Researcher: The target is a GFA family protein from Myxococcia, possibly just one domain of it, and the binder is a 75-residue minibinder.

Target sequence: MHKGSCLCGAVTFETKQDPEYISNCHCNMCQKHHGAAYASHAVLRSEDFSYTSGAEEVSSYNSSGTVIRTFCRHCGSSIEWKDPQNHPQWLSIAVALFDTTFKAEIPKEFHTEHKAWWMQNH

Starting binder: GEDEEEEEEREFEEFLESRVREFAERRRGRRGRRRRRRSAREFFSDEEYAAIAMAAYADFLRIYRRKVARRRRAS

A model of the two together, with the target as the first chain:
Amino acid sequence: MHKGSCLCGAVTFETKQDPEYISNCHCNMCQKHHGAAYASHAVLRSEDFSYTSGAEEVSSYNSSGTVIRTFCRHCGSSIEWKDPQNHPQWLSIAVALFDTTFKAEIPKEFHTEHKAWWMQNH
Amino acid sequence: GEDEEEEEEREFEEFLESRVREFAERRRGRRGRRRRRRSAREFFSDEEYAAIAMAAYADFLRIYRRKVARRRRAS
């Protein structure tokens, strides 16, 4: 059982299991959505994730086709990245929102050809 | 070691390519089995492709872990 929250605390969630893996996505959209060099996501089975409070404060952005990005409408914390119509079994959660730690293997790196220019030596 | 990591990455790349083709065929429907107007990759925006890749790697890991467990039982 793992727990997480947005920056302001209005949104809380829990997960039943450790993530399947952690990803670092270097694409430009993840850079923009997170305001960061890359987005780190815990990839989880959708059935293992539940909001525990503040679900009504979560806003959605339809990003590309059926891909959805969610965030807290109060503080802006990025929460989910998902494609429920094509990949209903999997869900990505911003790993930095977790308030508990979990054992994870080395993250899977995606789209390193778009790596942020200030990170080119990593 | 390094050879195992390179082989795993190659296996994942093949797995991903197969999944992209599968989704591209769904988008086209079952018209002509040999219609080669576009590569499978071109059916998807970068973010749609990333979603396929995200799900594919999760599925790949589950399959890979089963292969490792099977080898241990066989030895």

Where do they meet?

Modeller: The binder's third helix lies across a target surface rich in aromatic residues, including Tyr21, Trp81, Trp90 and Phe110, with charged and polar groups around it. All structures and outcomes here are computed predictions, which only experiments could confirm.

Researcher: Each round alters the parent sequence, the best binder so far. First come p.Ala50Val and p.Ala55Val. Ala50 rests on target Trp81 and His111, and Ala55 on His87. What happens?

Modeller: The pair ranks worse. Val50 adds target Cys25 and Val55 adds Trp90, but binder Met54 loses Val43 and Trp90. The branched side chains may shift how the helix sits.

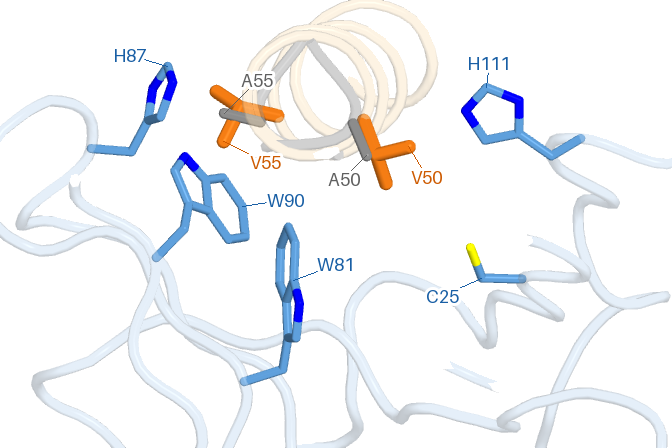
Replacements p.Ala50Val and p.Ala55Val near Trp81, His87 and His111, with old side chains gray, new ones orange and target residues blue. These views use one predicted model apiece and draw its polar contacts as dashes; the discussion ignores those that don't recur across predictions.

Researcher: What about p.Ser45Asn with p.Met54Ile? Loop residue Ser45 grazes target Ser64. Met54, in the third helix, contacts Val43, Trp81 and Trp90, with a backbone hydrogen bond to Tyr21.

Modeller: That is a predicted gain, and both replacements enter the parent sequence. Asn45 hydrogen-bonds to Ser64, Ile54 trades Trp90 for Phe110, and binder Asp46 gains a backbone hydrogen bond to target His111. Either replacement could be responsible.

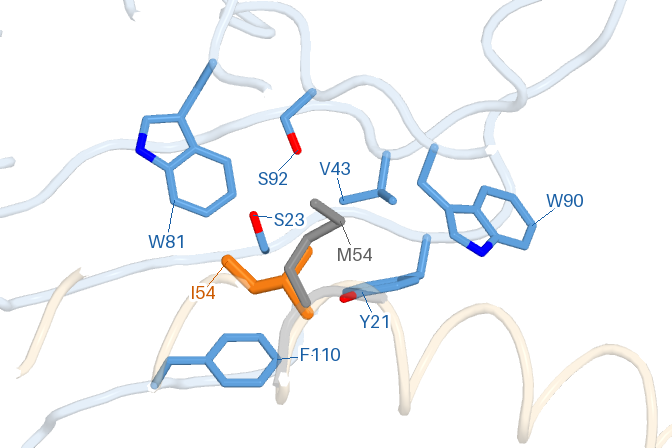
Replacement p.Met54Ile among target Tyr21, Val43, Trp81, Trp90 and Phe110.

Researcher: Next are p.Phe12Trp and p.Glu47Tyr. Phe12, in the first helix, leans on target Lys108. Glu47 hydrogen-bonds to Ser63, Ser64 and Trp81 and forms a salt bridge with Arg69.

Modeller: These are expected to hurt. Trp12 keeps Lys108, but Tyr47 only lies against Met29 and Ser64. Losing the carboxylate's polar network is the likely cost.

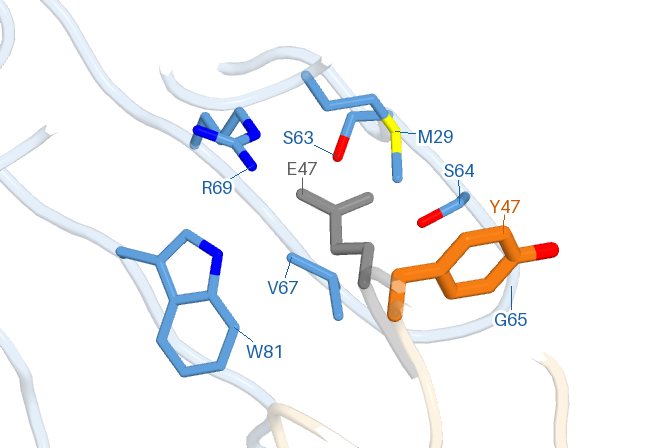
Replacement p.Glu47Tyr near target Ser63, Ser64, Arg69 and Trp81.

Researcher: And p.Ile52Glu with p.Leu61Ile? Ile52 brushes target His87, while Leu61 sits against Tyr21.

Modeller: The variant is far less likely to bind, by the model. It has no reliable placement, so contacts cannot explain the result or separate the replacements.

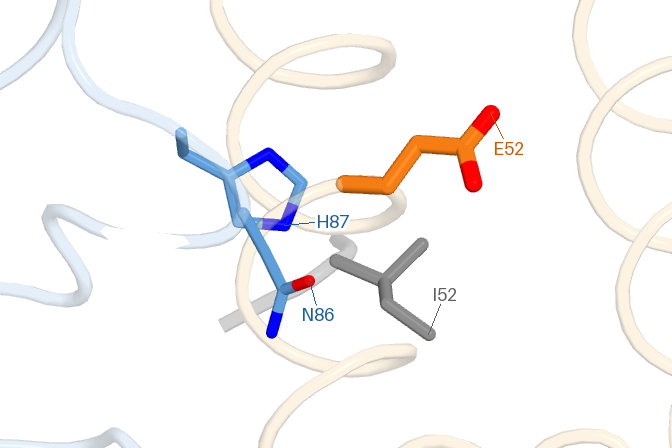
Replacement p.Ile52Glu, overlaid on the parent pose, near target Asn86 and His87.

Researcher: How do p.Tyr57Trp and p.Arg62Ile fare? Tyr57 touches target Tyr21 and Lys108. Arg62 touches Glu20 and Trp90, close to the target's similarly charged Arg45.

Modeller: The ranking is about level, so the parent sequence stays. Trp57 keeps the same partners, and Ile62 keeps only Trp90. Relief from charge repulsion may offset the lost Glu20 contact.

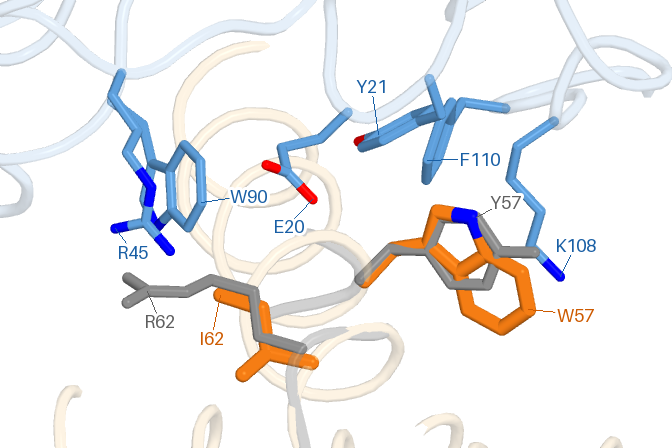
Replacements p.Tyr57Trp and p.Arg62Ile near target Glu20, Tyr21, Arg45, Trp90 and Lys108.

Researcher: Then come p.Glu8Lys and p.Ala55Tyr. Glu8, in the first helix, has no stable partner, and Ala55 contacts only target His87.

Modeller: This pair ranks better and is carried forward. Tyr55 nestles among Val43, Trp81, His87 and Trp90, hydrogen-bonding to Ser92 and the backbones of Trp81 and Ser92. Lys8 just reaches target Glu105, which now forms a salt bridge with binder Arg65. Filling a pocket with a ring and a polar tip probably helps, though Lys8 may contribute.

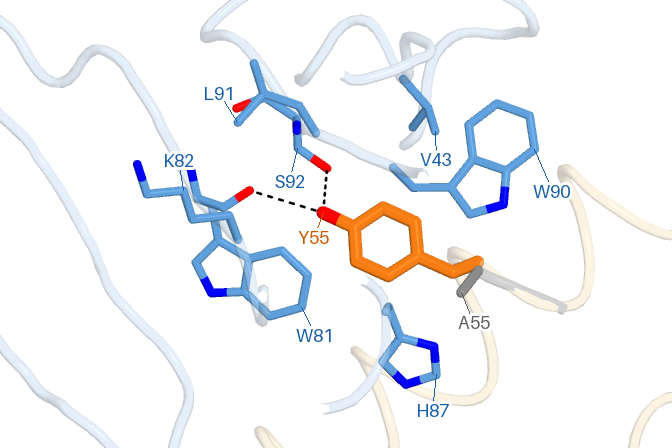
Replacement p.Ala55Tyr among target Val43, Trp81, His87, Trp90 and Ser92.

Researcher: What of p.Glu47Gln and p.Glu48Met? Glu47 holds its polar network around target Arg69, while Glu48 skims Ser64.

Modeller: The result is a predicted loss. Gln47 hydrogen-bonds to Arg69 but lacks the salt bridge and the bonds to Ser63, Ser64 and Trp81. Met48 makes only glancing contacts. Glutamine is close to glutamate in shape, so the charge seems to matter.

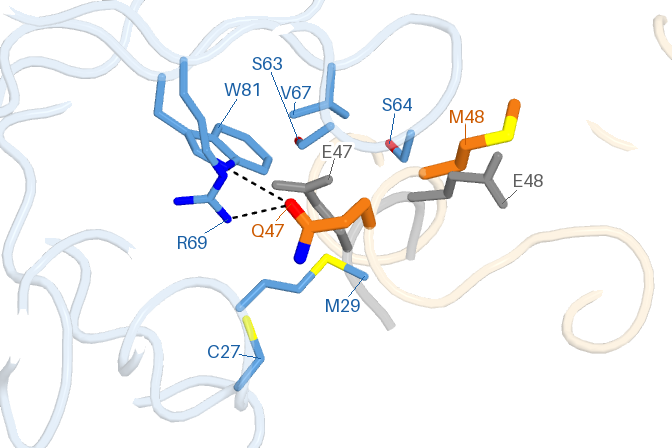
Replacements p.Glu47Gln and p.Glu48Met near target Ser63, Ser64, Val67 and Arg69.

Researcher: Consider p.Tyr49Glu with p.Ala58Met. Tyr49 lightly touches target His111, and Ala58 sits against Tyr21 and Trp90.

Modeller: They are expected to hurt. Glu49 finds no lasting partner. Met58 additionally reaches Glu20, Val43 and Leu44, yet binder Asn45 and Asp46 lose their bonds to Ser64 and His111. Extra bulk may unseat the helix's other end.

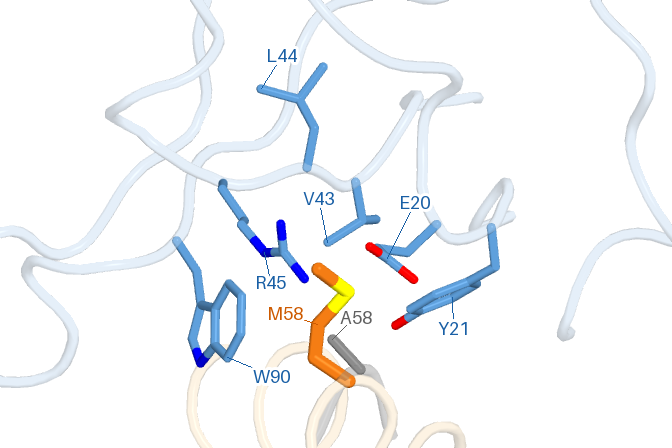
Replacement p.Ala58Met near target Glu20, Tyr21, Val43, Leu44 and Trp90.

Researcher: Now take p.Phe23Leu and p.Tyr55Phe. Phe23, in the first helix, covers target Asn86 and His87. Tyr55 fills its pocket, bonded to Ser92 and Trp81.

Modeller: By the model, binding becomes less likely. Leu23 scarcely reaches His87. Phe55 keeps the packing and adds Leu91, but has no hydroxyl for hydrogen bonding. Both changes could cost something.

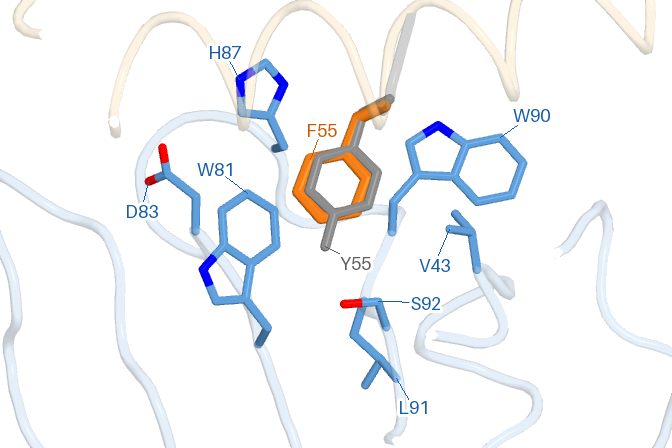
Replacement p.Tyr55Phe near target Trp81, Trp90, Leu91 and Ser92.

Researcher: And p.Glu47Ala with p.Ala53Trp? Glu47 links to target Ser63, Ser64, Arg69 and Trp81, while Ala53 meets Phe110.

Modeller: That ranks worse. Ala47 gives up the whole polar network. Trp53 adds target Lys108, but binder Glu9 and Phe12 lose that lysine, suggesting the large ring displaces them.

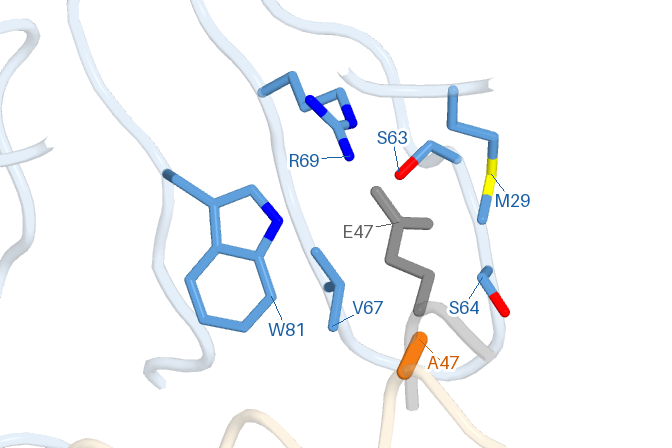
Replacement p.Glu47Ala near target Ser63, Ser64, Arg69 and Trp81.

Researcher: What follows from p.Asp59Met and p.Arg62Trp? Asp59 touches and hydrogen-bonds to target Trp90. Arg62 lies against Glu20 and Trp90.

Modeller: A large predicted loss follows. No dependable pose emerges, so there are no new contacts to explain it.

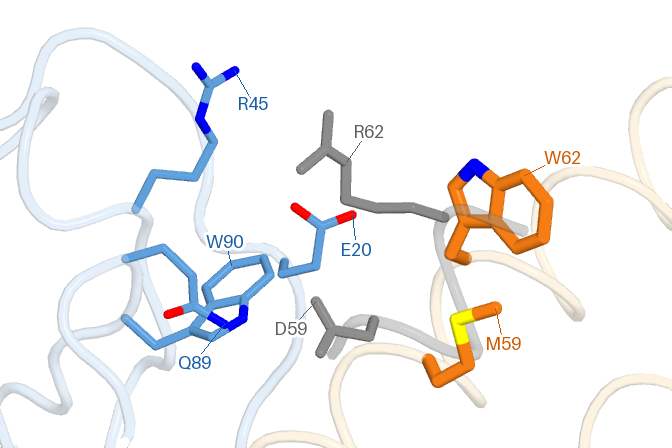
Replacements p.Asp59Met and p.Arg62Trp, overlaid on the parent pose, near target Glu20, Arg45 and Trp90.

Researcher: Suppose p.Arg62Trp comes with p.Asn45His instead. Arg62 has those same partners, and binder Asn45 hydrogen-bonds to target Ser64.

Modeller: This ranks worse than the parent sequence. His45 has no consistent contact, and Trp62 leaves Glu20 and Trp90, only grazing target Arg45. A pose survives, however, hinting that Met59 contributed to the previous round's larger loss.

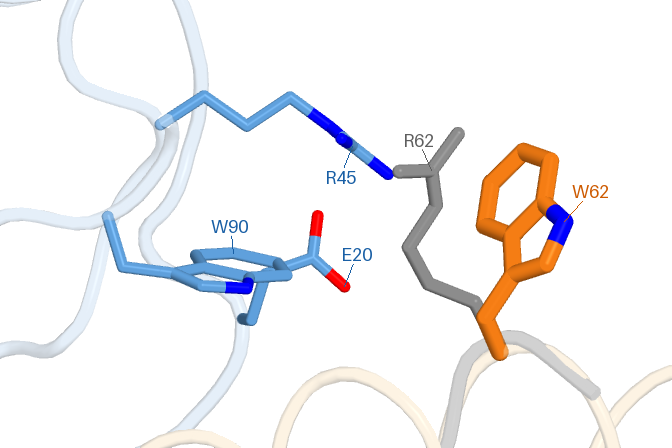
Replacement p.Arg62Trp near target Glu20, Arg45 and Trp90.

Researcher: Next, p.Tyr55Phe joins p.Arg65Glu. Tyr55 has its pocket hydrogen bonds, and Arg65, further along the helix, forms salt bridges with target Glu20 and Glu105.

Modeller: The combination is expected to hurt. Phe55 again packs without hydrogen bonding, and Glu65 puts a negative charge beside both glutamates, probably turning attraction into repulsion.

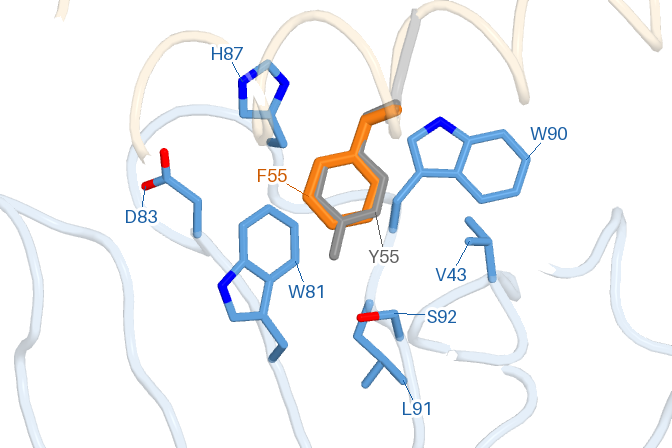
Replacement p.Tyr55Phe among target Val43, Trp81, His87, Trp90 and Ser92.

Researcher: How about p.Phe23Leu with p.Glu48Pro? Phe23 rests on target Asn86 and His87, and Glu48 has only slight contact with Ser64.

Modeller: It ranks far worse. Leu23 has no steady partner, Pro48 brushes Ser64 and Val67, and binder Asn45 and Asp46 lose their bonds to Ser64 and His111. Proline's rigid backbone may distort the start of the helix.

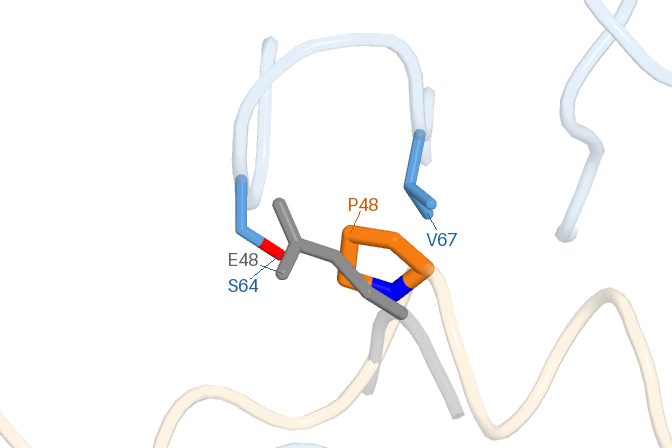
Replacement p.Glu48Pro beside target Ser64 and Val67.

Researcher: Then there are p.Asn45Tyr and p.Asp59Tyr. Asn45 bonds to target Ser64, and Asp59 to Trp90.

Modeller: The model makes binding much less likely. Tyr45 switches to target His114, while Tyr59 bonds to Gln89 and Trp90. Meanwhile binder Phe23 loses Asn86 and His87, and Asp46 loses its His111 bond. The larger rings may make their contacts at the expense of the overall fit.

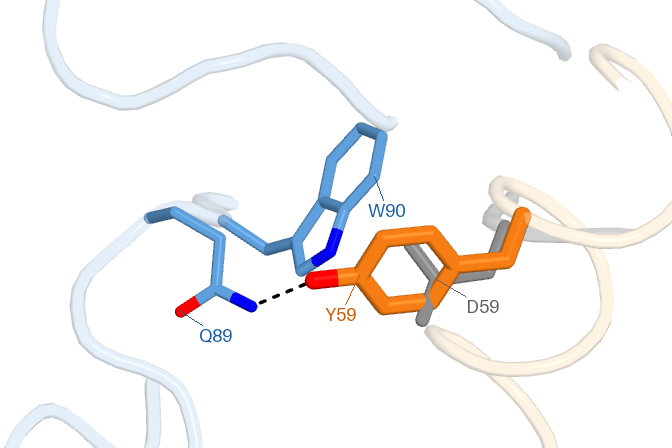
Replacement p.Asp59Tyr beside target Gln89 and Trp90.

Researcher: What about p.Glu48Thr with p.Asp59Met? Glu48 skims target Ser64, and Asp59 holds Trp90.

Modeller: The predicted loss is large, with no trustworthy pose to interpret. Both variants containing Met59 end this way, which casts suspicion on it without isolating it.

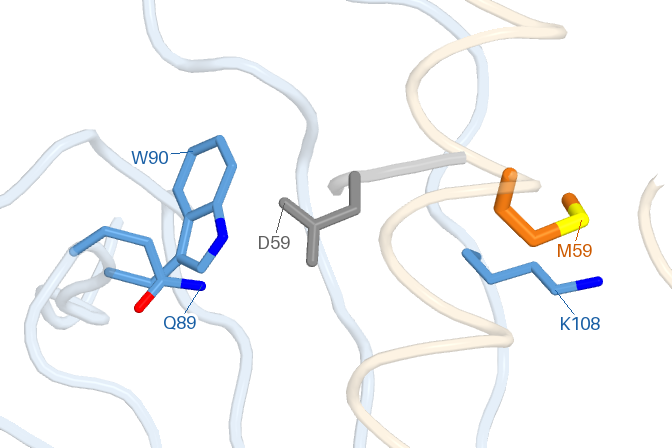
Replacement p.Asp59Met, overlaid on the parent pose, near target Gln89, Trp90 and Lys108.

Researcher: And p.Ala51Leu with p.Arg62Leu? Ala51 sits on target Trp81, and Arg62 on Glu20 and Trp90.

Modeller: The ranking is essentially unchanged, and neither is kept. Leu51 adds Val67 and Lys82, Leu62 retains only Trp90, and binder Glu47 loses some contact with Ser64. The gains and losses may cancel.

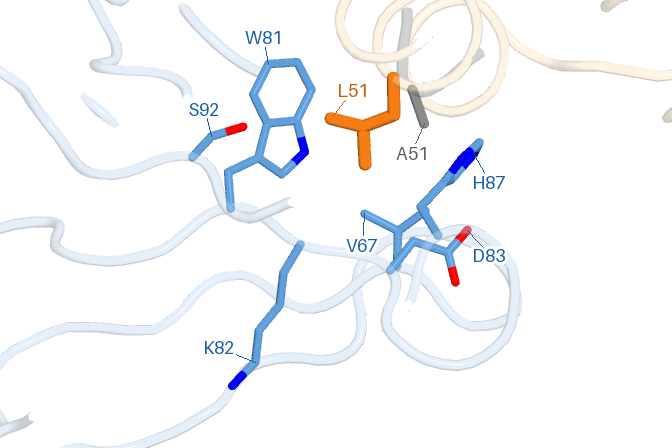
Replacement p.Ala51Leu near target Val67, Trp81 and Lys82.

Researcher: Which design comes out best overall?

Modeller: The one carrying p.Glu8Lys, p.Ser45Asn, p.Met54Ile and p.Ala55Tyr. It ranks better than the starting binder and has a confidently predicted interface.

Final binder: GEDEEEEKEREFEEFLESRVREFAERRRGRRGRRRRRRSAREFFNDEEYAAIAIYAYADFLRIYRRKVARRRRAS

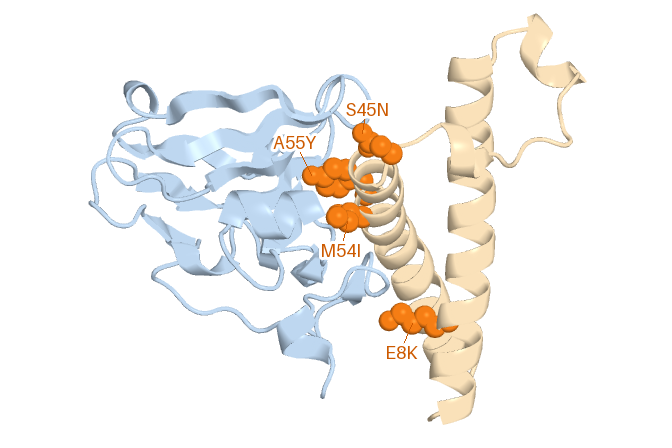
The final complex, with the target pale blue, the binder pale orange and side chains that differ from the start as orange spheres.

Researcher: So what does this target want from a binder?

Modeller: The predictions favor a closely seated helix with a hydrophobic middle and specific polar anchors, although paired replacements leave individual credit uncertain. At binder position 47 they favor glutamate, facing target Arg69, Ser63, Ser64 and Trp81. At 55 they favor tyrosine, whose ring fills the pocket by Trp81 and Trp90 while its hydroxyl can reach Ser92. Binder Asp59 suits target Trp90, and a positive residue at 65 suits Glu20 and Glu105.

Supporting these are binder Asn45 at target Ser64, Ile54 against Trp81 and Phe110, and Phe23 over Asn86 and His87. Binder positions 51, 57 and 62 appear more tolerant, accepting leucine, tryptophan, and isoleucine or leucine respectively. The predictions argue against enlarging the alanines at 50, 53 and 58, proline at 48, tryptophan at 62, and giving up the polar anchors, even when a larger side chain touches more of the target.